# Editing a minibinder against a YecA family protein

The target was a YecA family protein from Thioalkalivibrio.

Target sequence: MTNPTAGLSDDELDELDAFFMSHAVPEAAMDLAMLDGYLTAIALNPELIPPSVWLPWVWDMDAGNDDPAFNDRAQAEWILGLVMRHYNHVLTMVSAGFPEPIFGQPIAAQGGSFTIVEEWAEGFVFGMSTFADPWWTQLQEQAPDLLAPILLHGTDEGLETLEEFTEETEALLRDAPDQIVESVQQLQDYFAPFQKQLAEQRTKSVRRAGPKIGRNDPCPCGSGKKYKKCCGATPDPA

Starting binder: MPSNSEITKRNMQRIKKRLRRYKDNTERFRIILKRFKKLNPDYFEELIRELFPDDPDLADEYLDDDFFERDR

Backbone model:
């Protein structure tokens, strides 16, 4: 029996990765590492960004307009289900302080073995930039250093800084996975009180505005999925 | 287990997708290629030929030994 908040299996991750690399997705679609970085930035954001808002960008980073060419409805439901299960896992793990970034694998490294973090970091920066106001904007004013490892690997400026292979830049490349995990943990610590405050305000507003949303009801974000399989996919209330 | 040839092919497809995303960002495109050449010299010509299958003159330009040394 599959736990709804459990991560994807290795086979399921391979299947999702193969779909992103296939001819079914638009040219501007994310890859799996970019998706994970993107979803991490969304998970950290104290503003609730529903899947109907963030999902179009997964398939089309240029404009959020183009969709995959699914073979049929069953494939669409399956692939979207994999994306949503991964999203819920990222939410759970980031909130608990145990991020598990999905990074790239090198072809071969002649100067040493490096985990490839750039696609993840680029996806994170895209998610942060796309949904910047007010919380990512506030963080960049108040505590910009918390982003330093992610910006080093996910921006043009960082890429330029790392262009020359020196002992210093090779150490930064080698340390990048650990530094990114630490950065995400620190970002979660920064955002946690705001996340809690906003979640409590949403609970109060729902009670005052009308009936509770049942777990099997259509999700209010407009995805067309049941609440428990979309915005309510994390366990109620933990 | 996928073979080394299959792993290499998957990773070549990933780097090609990333590079095509930046076709209009010349500096990022150049730096990614420079890093790839440094880390994966045996696969660099294959990557360049696959990126520019219809433009062999442009591919030959990237394969010039001093191409990345001309950028400042």

All structures and binding changes described here were predicted by computation, and none was measured.

## p.Asn25Asp/p.Arg35Asn

The binder's loop residue Asn25 hydrogen-bonded to the target's Asp156, and its second-helix Arg35 formed a salt bridge with the target's Glu118. Altering both loosened the predicted grip.

Asp25 held no steady contact, while Asn35 packed on the target's Leu159 without the bridge. Adding negative charge and removing positive charge probably suited this acidic surface poorly.

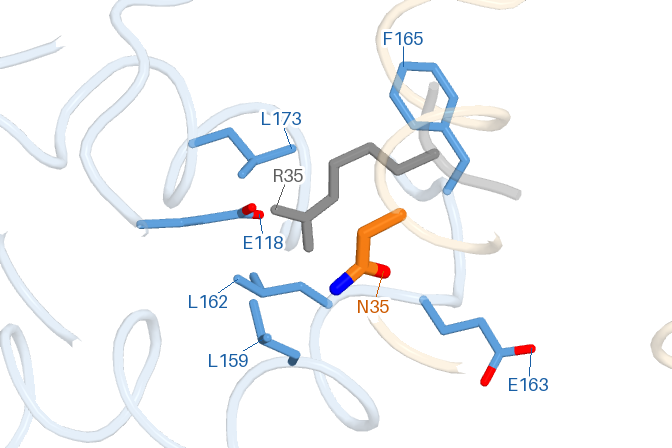
The p.Arg35Asn edit near the target's Glu118 and Leu159, with the old side chain gray, the new one orange and target residues blue. Only one of the repeated predictions is pictured each time, with dashes for its possible hydrogen bonds; the text follows the consensus of the predictions, so the two can differ.

## p.Arg35Gln/p.Asn40Phe

This mutant again replaced Arg35, together with the loop residue Asn40, which rested against the target's Ile107. If these edits were made, binding would probably be compromised.

Gln35 only grazed the target. Phe40 reached both Ile107 and Ile116 of the target, but that packing apparently could not offset losses that included the salt bridge.

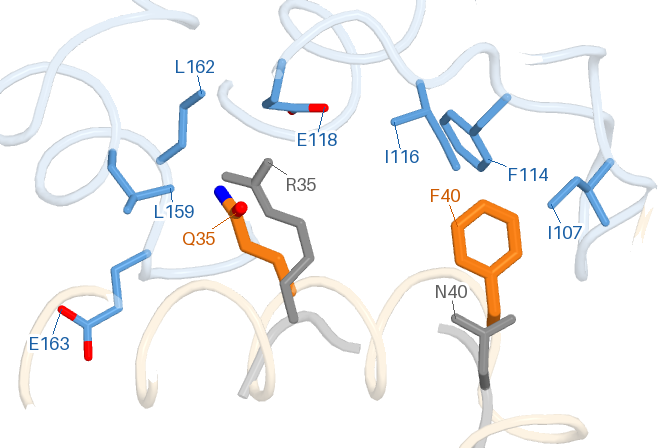
The p.Arg35Gln/p.Asn40Phe edits among the target's Ile107, Ile116 and Glu118.

## p.Asn11His/p.Ile31Leu

In the binder's first helix, Asn11 hydrogen-bonded to the backbone of the target's Pro106 and touched its Ile107. In the second, Ile31 lay against the target's Leu159, Glu160 and Glu163. Predicted binding showed a gain, and this mutant became the parent sequence.

His11 gave up the hydrogen bond and packed on the target's Ile116, while Leu31 kept the same partners. Either side chain may have fitted more snugly.

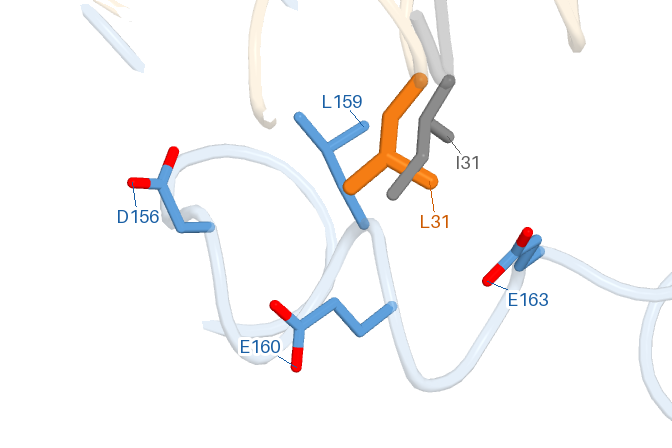
The p.Ile31Leu edit beside the target's Leu159, Glu160 and Glu163.

## p.Tyr22Phe/p.Arg30Leu

The binder's Tyr22, in the first helix, packed on and hydrogen-bonded to the target's Glu122. Its Arg30, in the second, paired with the target's Glu163. Scoring this mutant suggested poorer binding.

Phe22 still packed but lacked the hydroxyl for the hydrogen bond, and Leu30 made no lasting contact. Both edits removed a partner for a carboxylate, so either could have been responsible.

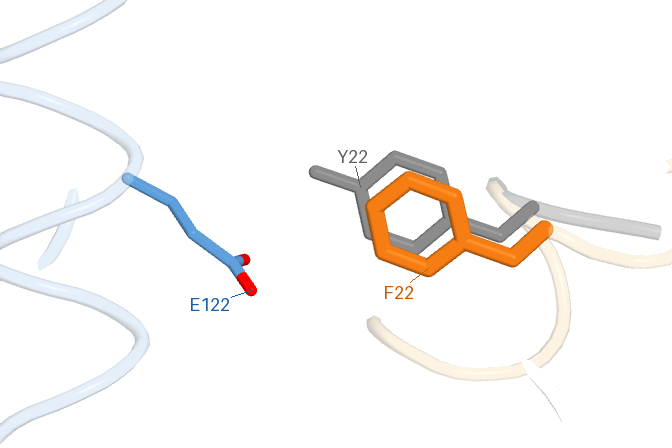
The p.Tyr22Phe edit beside the target's Glu122.

## p.Ser5Glu/p.Thr8Ile

Ser5 and Thr8, early in the binder's first helix, had no steady contact with the target. The edits made predicted binding stronger, and both entered the parent sequence.

Ile8 packed on the target's Ile107, and the binder's Asn4 gained a hydrogen bond to the backbone of the target's Ala108. The hydrophobic contact was a plausible cause, although Glu5, still unengaged, might have stabilized the start of the helix.

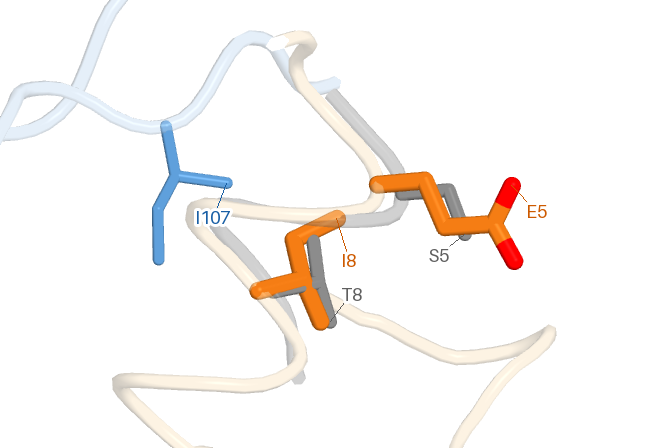
The p.Ser5Glu/p.Thr8Ile edits with the target's Ile107.

## p.Ile15Arg/p.Lys17His

In the binder's first helix, Ile15 brushed the target's Glu119. Lys17 hydrogen-bonded to the target's backbone at Phe20 and Ala29 and packed on its Met21 and Asp31. With both altered, the modelled grip loosened sharply.

Arg15 bridged to the target's Glu118 and Glu119, but His17 retained only the Ala29 bond, and the binder's Arg18 lost packing. The shorter histidine probably could not replace lysine's reach, and the incoming arginine may have disturbed its neighbor.

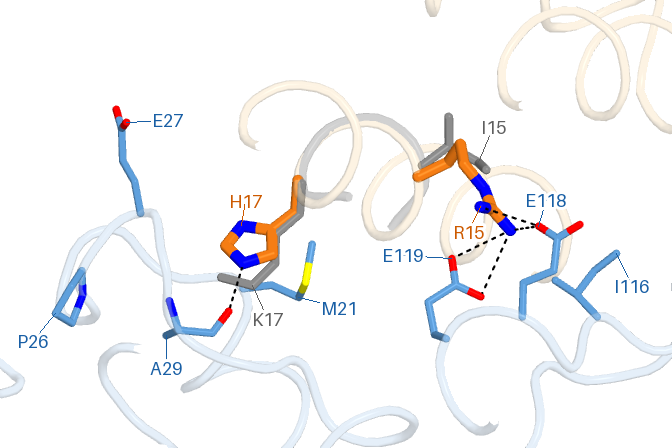
The p.Ile15Arg/p.Lys17His edits near the target's Met21, Ala29, Glu118 and Glu119.

## p.Ile7Lys/p.Arg35Glu

The binder's first-helix Ile7 packed on the target's Gln105. Arg35, besides bridging to the target's Glu118, now lay against its Leu162 and Phe165. These edits were expected to compromise binding severely.

Lys7 kept its packing and added a hydrogen bond to the backbone of the target's Pro106. Glu35 put a negative charge beside the target's Glu118, and exchanging attraction for repulsion was the likelier cause.

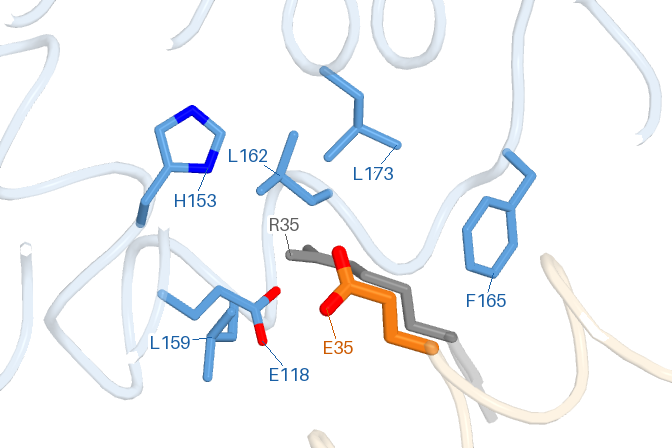
The p.Arg35Glu edit near the target's Glu118, Leu162 and Phe165.

## p.Pro2Ala/p.Arg30Pro

Pro2, at the binder's amino terminus, scarcely met the target's Gln105, while Arg30 bridged to the target's Glu163. Computed binding showed a loss relative to the parent sequence.

Neither new residue held a contact, and the binder's Asn25 lost its hydrogen bond. Beyond removing the bridge, proline may have distorted the second helix, since it has no backbone amide hydrogen to donate.

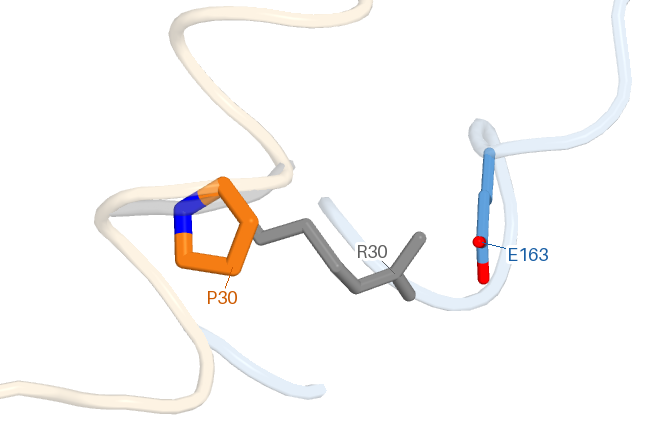
The p.Arg30Pro edit near the target's Glu163.

## p.Arg21Ile/p.Lys34His

The binder's first-helix Arg21 packed on the target's Met34, and its second-helix Lys34 formed salt bridges with the target's Glu163 and Glu164. Scoring suggested better binding, and the mutant became the parent sequence.

Ile21 nestled against the target's Ala28, Met34 and Met61, a nonpolar patch that plausibly preferred a hydrophobic partner. His34 packed on and hydrogen-bonded to the target's Glu163, whose backbone also gained a bond from the binder's Lys38. Either edit could have contributed.

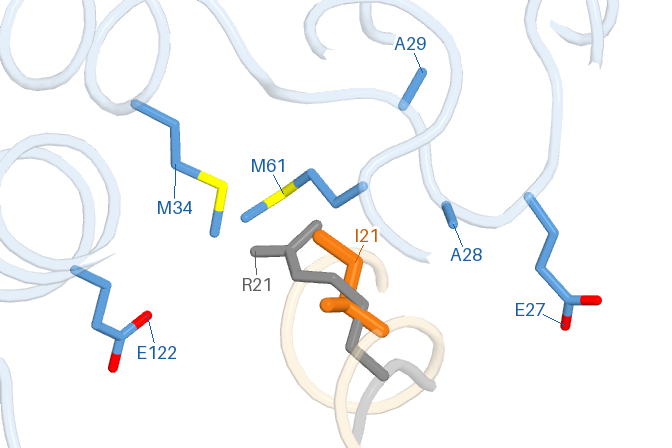
The p.Arg21Ile edit beside the target's Ala28, Met34 and Met61.

## p.Tyr22Met/p.Leu39Ile

The binder's Tyr22 engaged the target's Glu122, and Leu39, closing the second helix, packed on the target's Phe114 and Phe165. The edits made predicted binding weaker.

Ile39 kept both aromatic partners, whereas Met22 lost steady contact. As with phenylalanine earlier, the missing tyrosine hydroxyl was a likely factor.

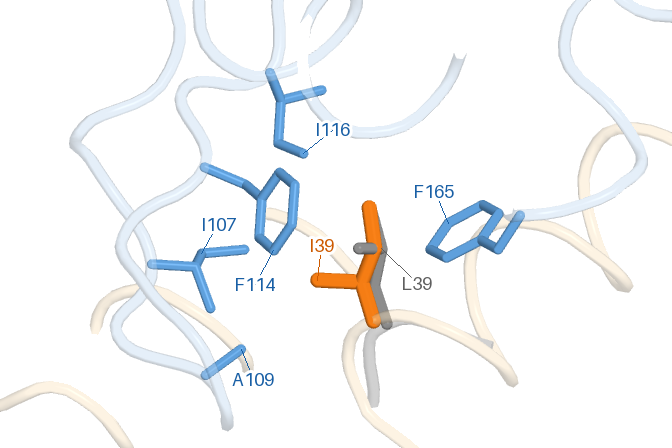
The p.Leu39Ile edit beside the target's Phe114 and Phe165.

## p.Asn4Met/p.Leu39Trp

This mutant replaced the binder's Asn4, which touched the target's Ala108 and bonded to its backbone, and Leu39, which met the target's phenylalanines. The predicted grip was thereby loosened.

Met4 kept only the packing. Trp39 reached the target's Ala109, Phe114 and Leu173 but left Phe165, and the binder's Ile8 came away from the target's Ile107. The lost hydrogen bond or the bulkier ring may have unsettled this region.

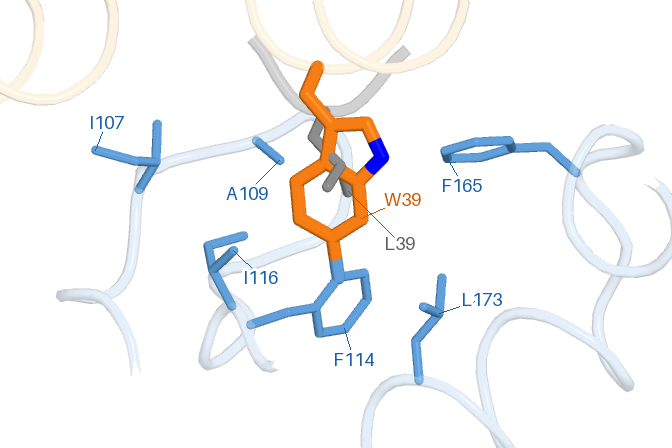
The p.Leu39Trp edit among the target's Ala109, Phe114, Phe165 and Leu173.

## p.Ile7His/p.Arg30Lys

The binder's Ile7 rested on the target's Gln105, and Arg30 paired with the target's Glu163. If both were replaced, binding would probably suffer.

His7 kept its packing and bonded to the backbone of the target's Pro106. Lys30, despite its charge, made no steady contact. Leucine and proline had also lost the bridge, suggesting that it depended on arginine's longer reach and broad guanidinium group.

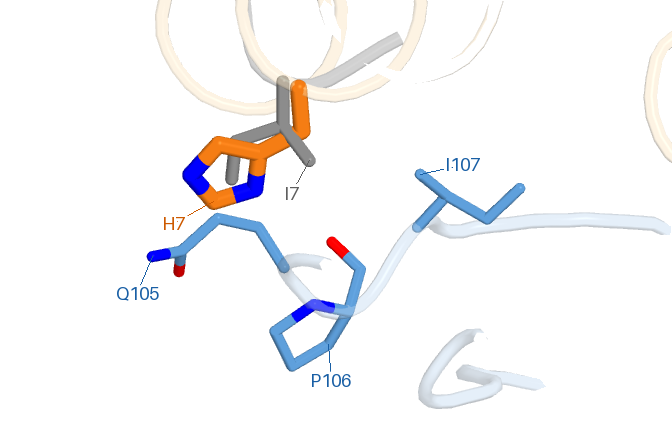
The p.Ile7His edit beside the target's Gln105 and Pro106.

## p.Ile7Lys/p.Arg70Met

Here the binder's Ile7, against the target's Gln105, was edited along with Arg70, a tail residue without steady contact. Predicted binding was about level with the parent sequence, which was retained.

Lys7 again bonded to the backbone of the target's Pro106, and Met70 skimmed the target's Glu163. This apparent tolerance of Lys7 pointed to Glu35 as the cause of the earlier steep loss.

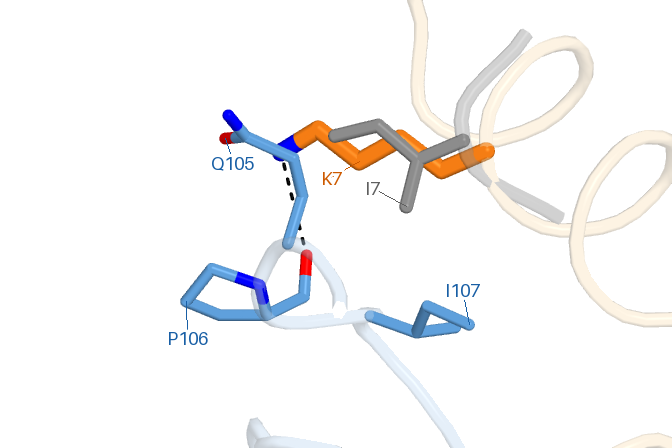
The p.Ile7Lys edit beside the target's Gln105 and Pro106.

## p.His11Leu/p.Arg18Ile

In the binder's first helix, His11 packed on the target's Ile107 and Ile116. Arg18 touched the target's Met34 and formed salt bridges with its Glu119 and Glu122. Scoring suggested far poorer binding.

The mutant could not be placed reliably on the target, so its contacts were unknown. Isoleucine cannot pair with glutamates, which made the loss of Arg18 a plausible cause, though Leu11 could not be excluded.

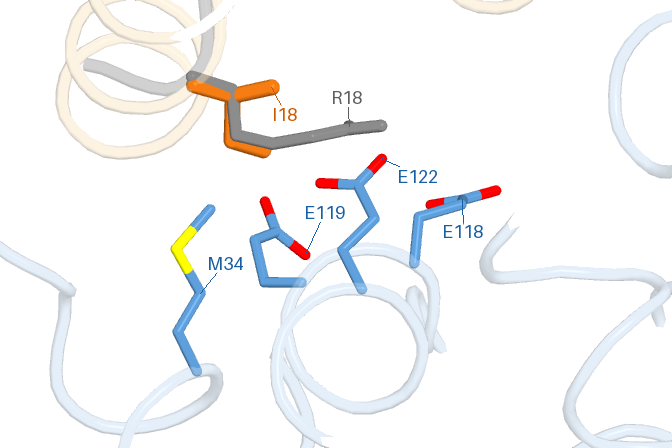
The p.Arg18Ile edit, laid onto the parent sequence's pose, near the target's Met34, Glu119 and Glu122.

## p.Asn4Asp/p.Arg28Ile

The binder's Asn4 bonded to the backbone of the target's Ala108, and its second-helix Arg28 packed on and bridged to the target's Asp156. The edits made predicted binding much weaker.

Asp4 lost contact, and Ile28 kept packing without the bridge. The binder's Ile21 also left its nonpolar patch, suggesting that losing these polar anchors shifted the pose.

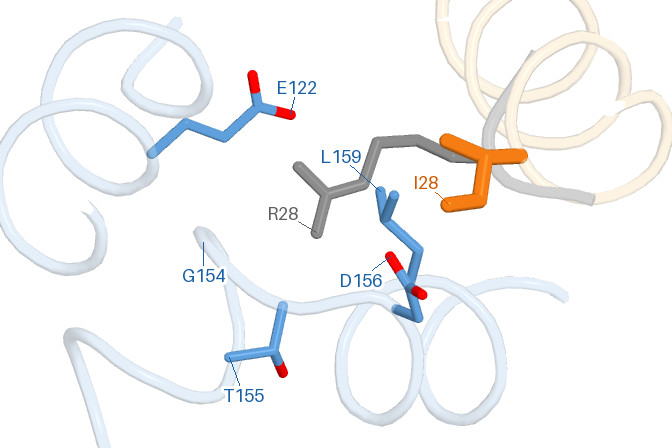
The p.Arg28Ile edit beside the target's Asp156.

## p.Ser3Thr/p.Leu51Tyr

Neither Ser3, near the binder's amino terminus, nor Leu51, in its third helix, steadily touched the target. Altering them left the predicted grip about as it was, and the parent sequence stood.

Both replacements also stayed off the interface, which probably explained the small effect.

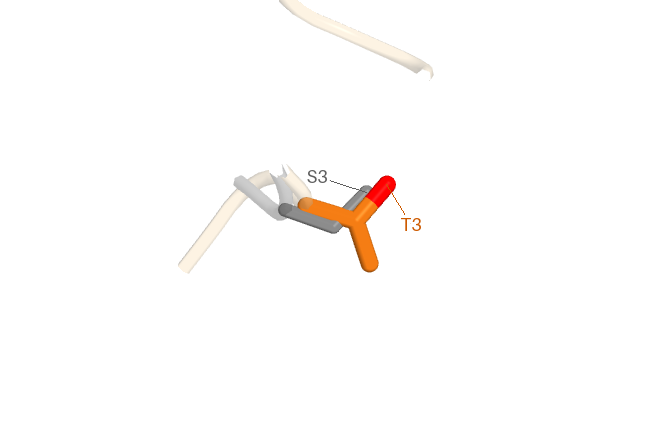
The p.Ser3Thr edit, with no target residue close enough to be drawn.

## What the predictions favored

The best design carried p.Ser5Glu/p.Thr8Ile/p.Asn11His/p.Arg21Ile/p.Ile31Leu/p.Lys34His. Its interface was modelled with confidence, and it was predicted to bind far better than the starting binder.

Final binder: MPSNEEIIKRHMQRIKKRLRIYKDNTERFRLILHRFKKLNPDYFEELIRELFPDDPDLADEYLDDDFFERDR

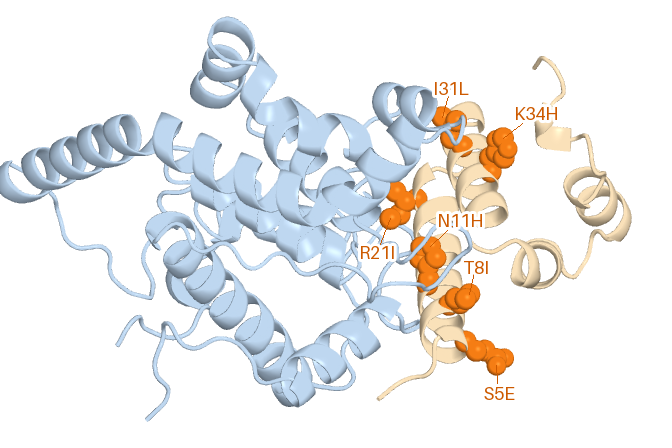
The final complex, with the target pale blue, the binder pale orange and side chains differing from the start as orange spheres.

Because edits came in pairs, individual preferences remained inferences. The predictions favored binder arginines facing the target's acidic residues: Arg18 at Glu119 and Glu122, Arg28 at Asp156, Arg30 at Glu163 and Arg35 at Glu118. They also favored hydrogen-bond donors at binder positions 4 and 25 (asparagine), 17 (lysine), 22 (tyrosine) and 34 (histidine).

Packing completed the interface, with the binder's Ile8 and His11 at the target's Ile107 and Ile116, Ile21 at its methionine patch, Leu31 at its Leu159, and Leu39 at its Phe114 and Phe165. The predictions argued against acidic residues facing the target's carboxylates, proline or even lysine at binder position 30, and giving up established polar anchors for extra contacts elsewhere.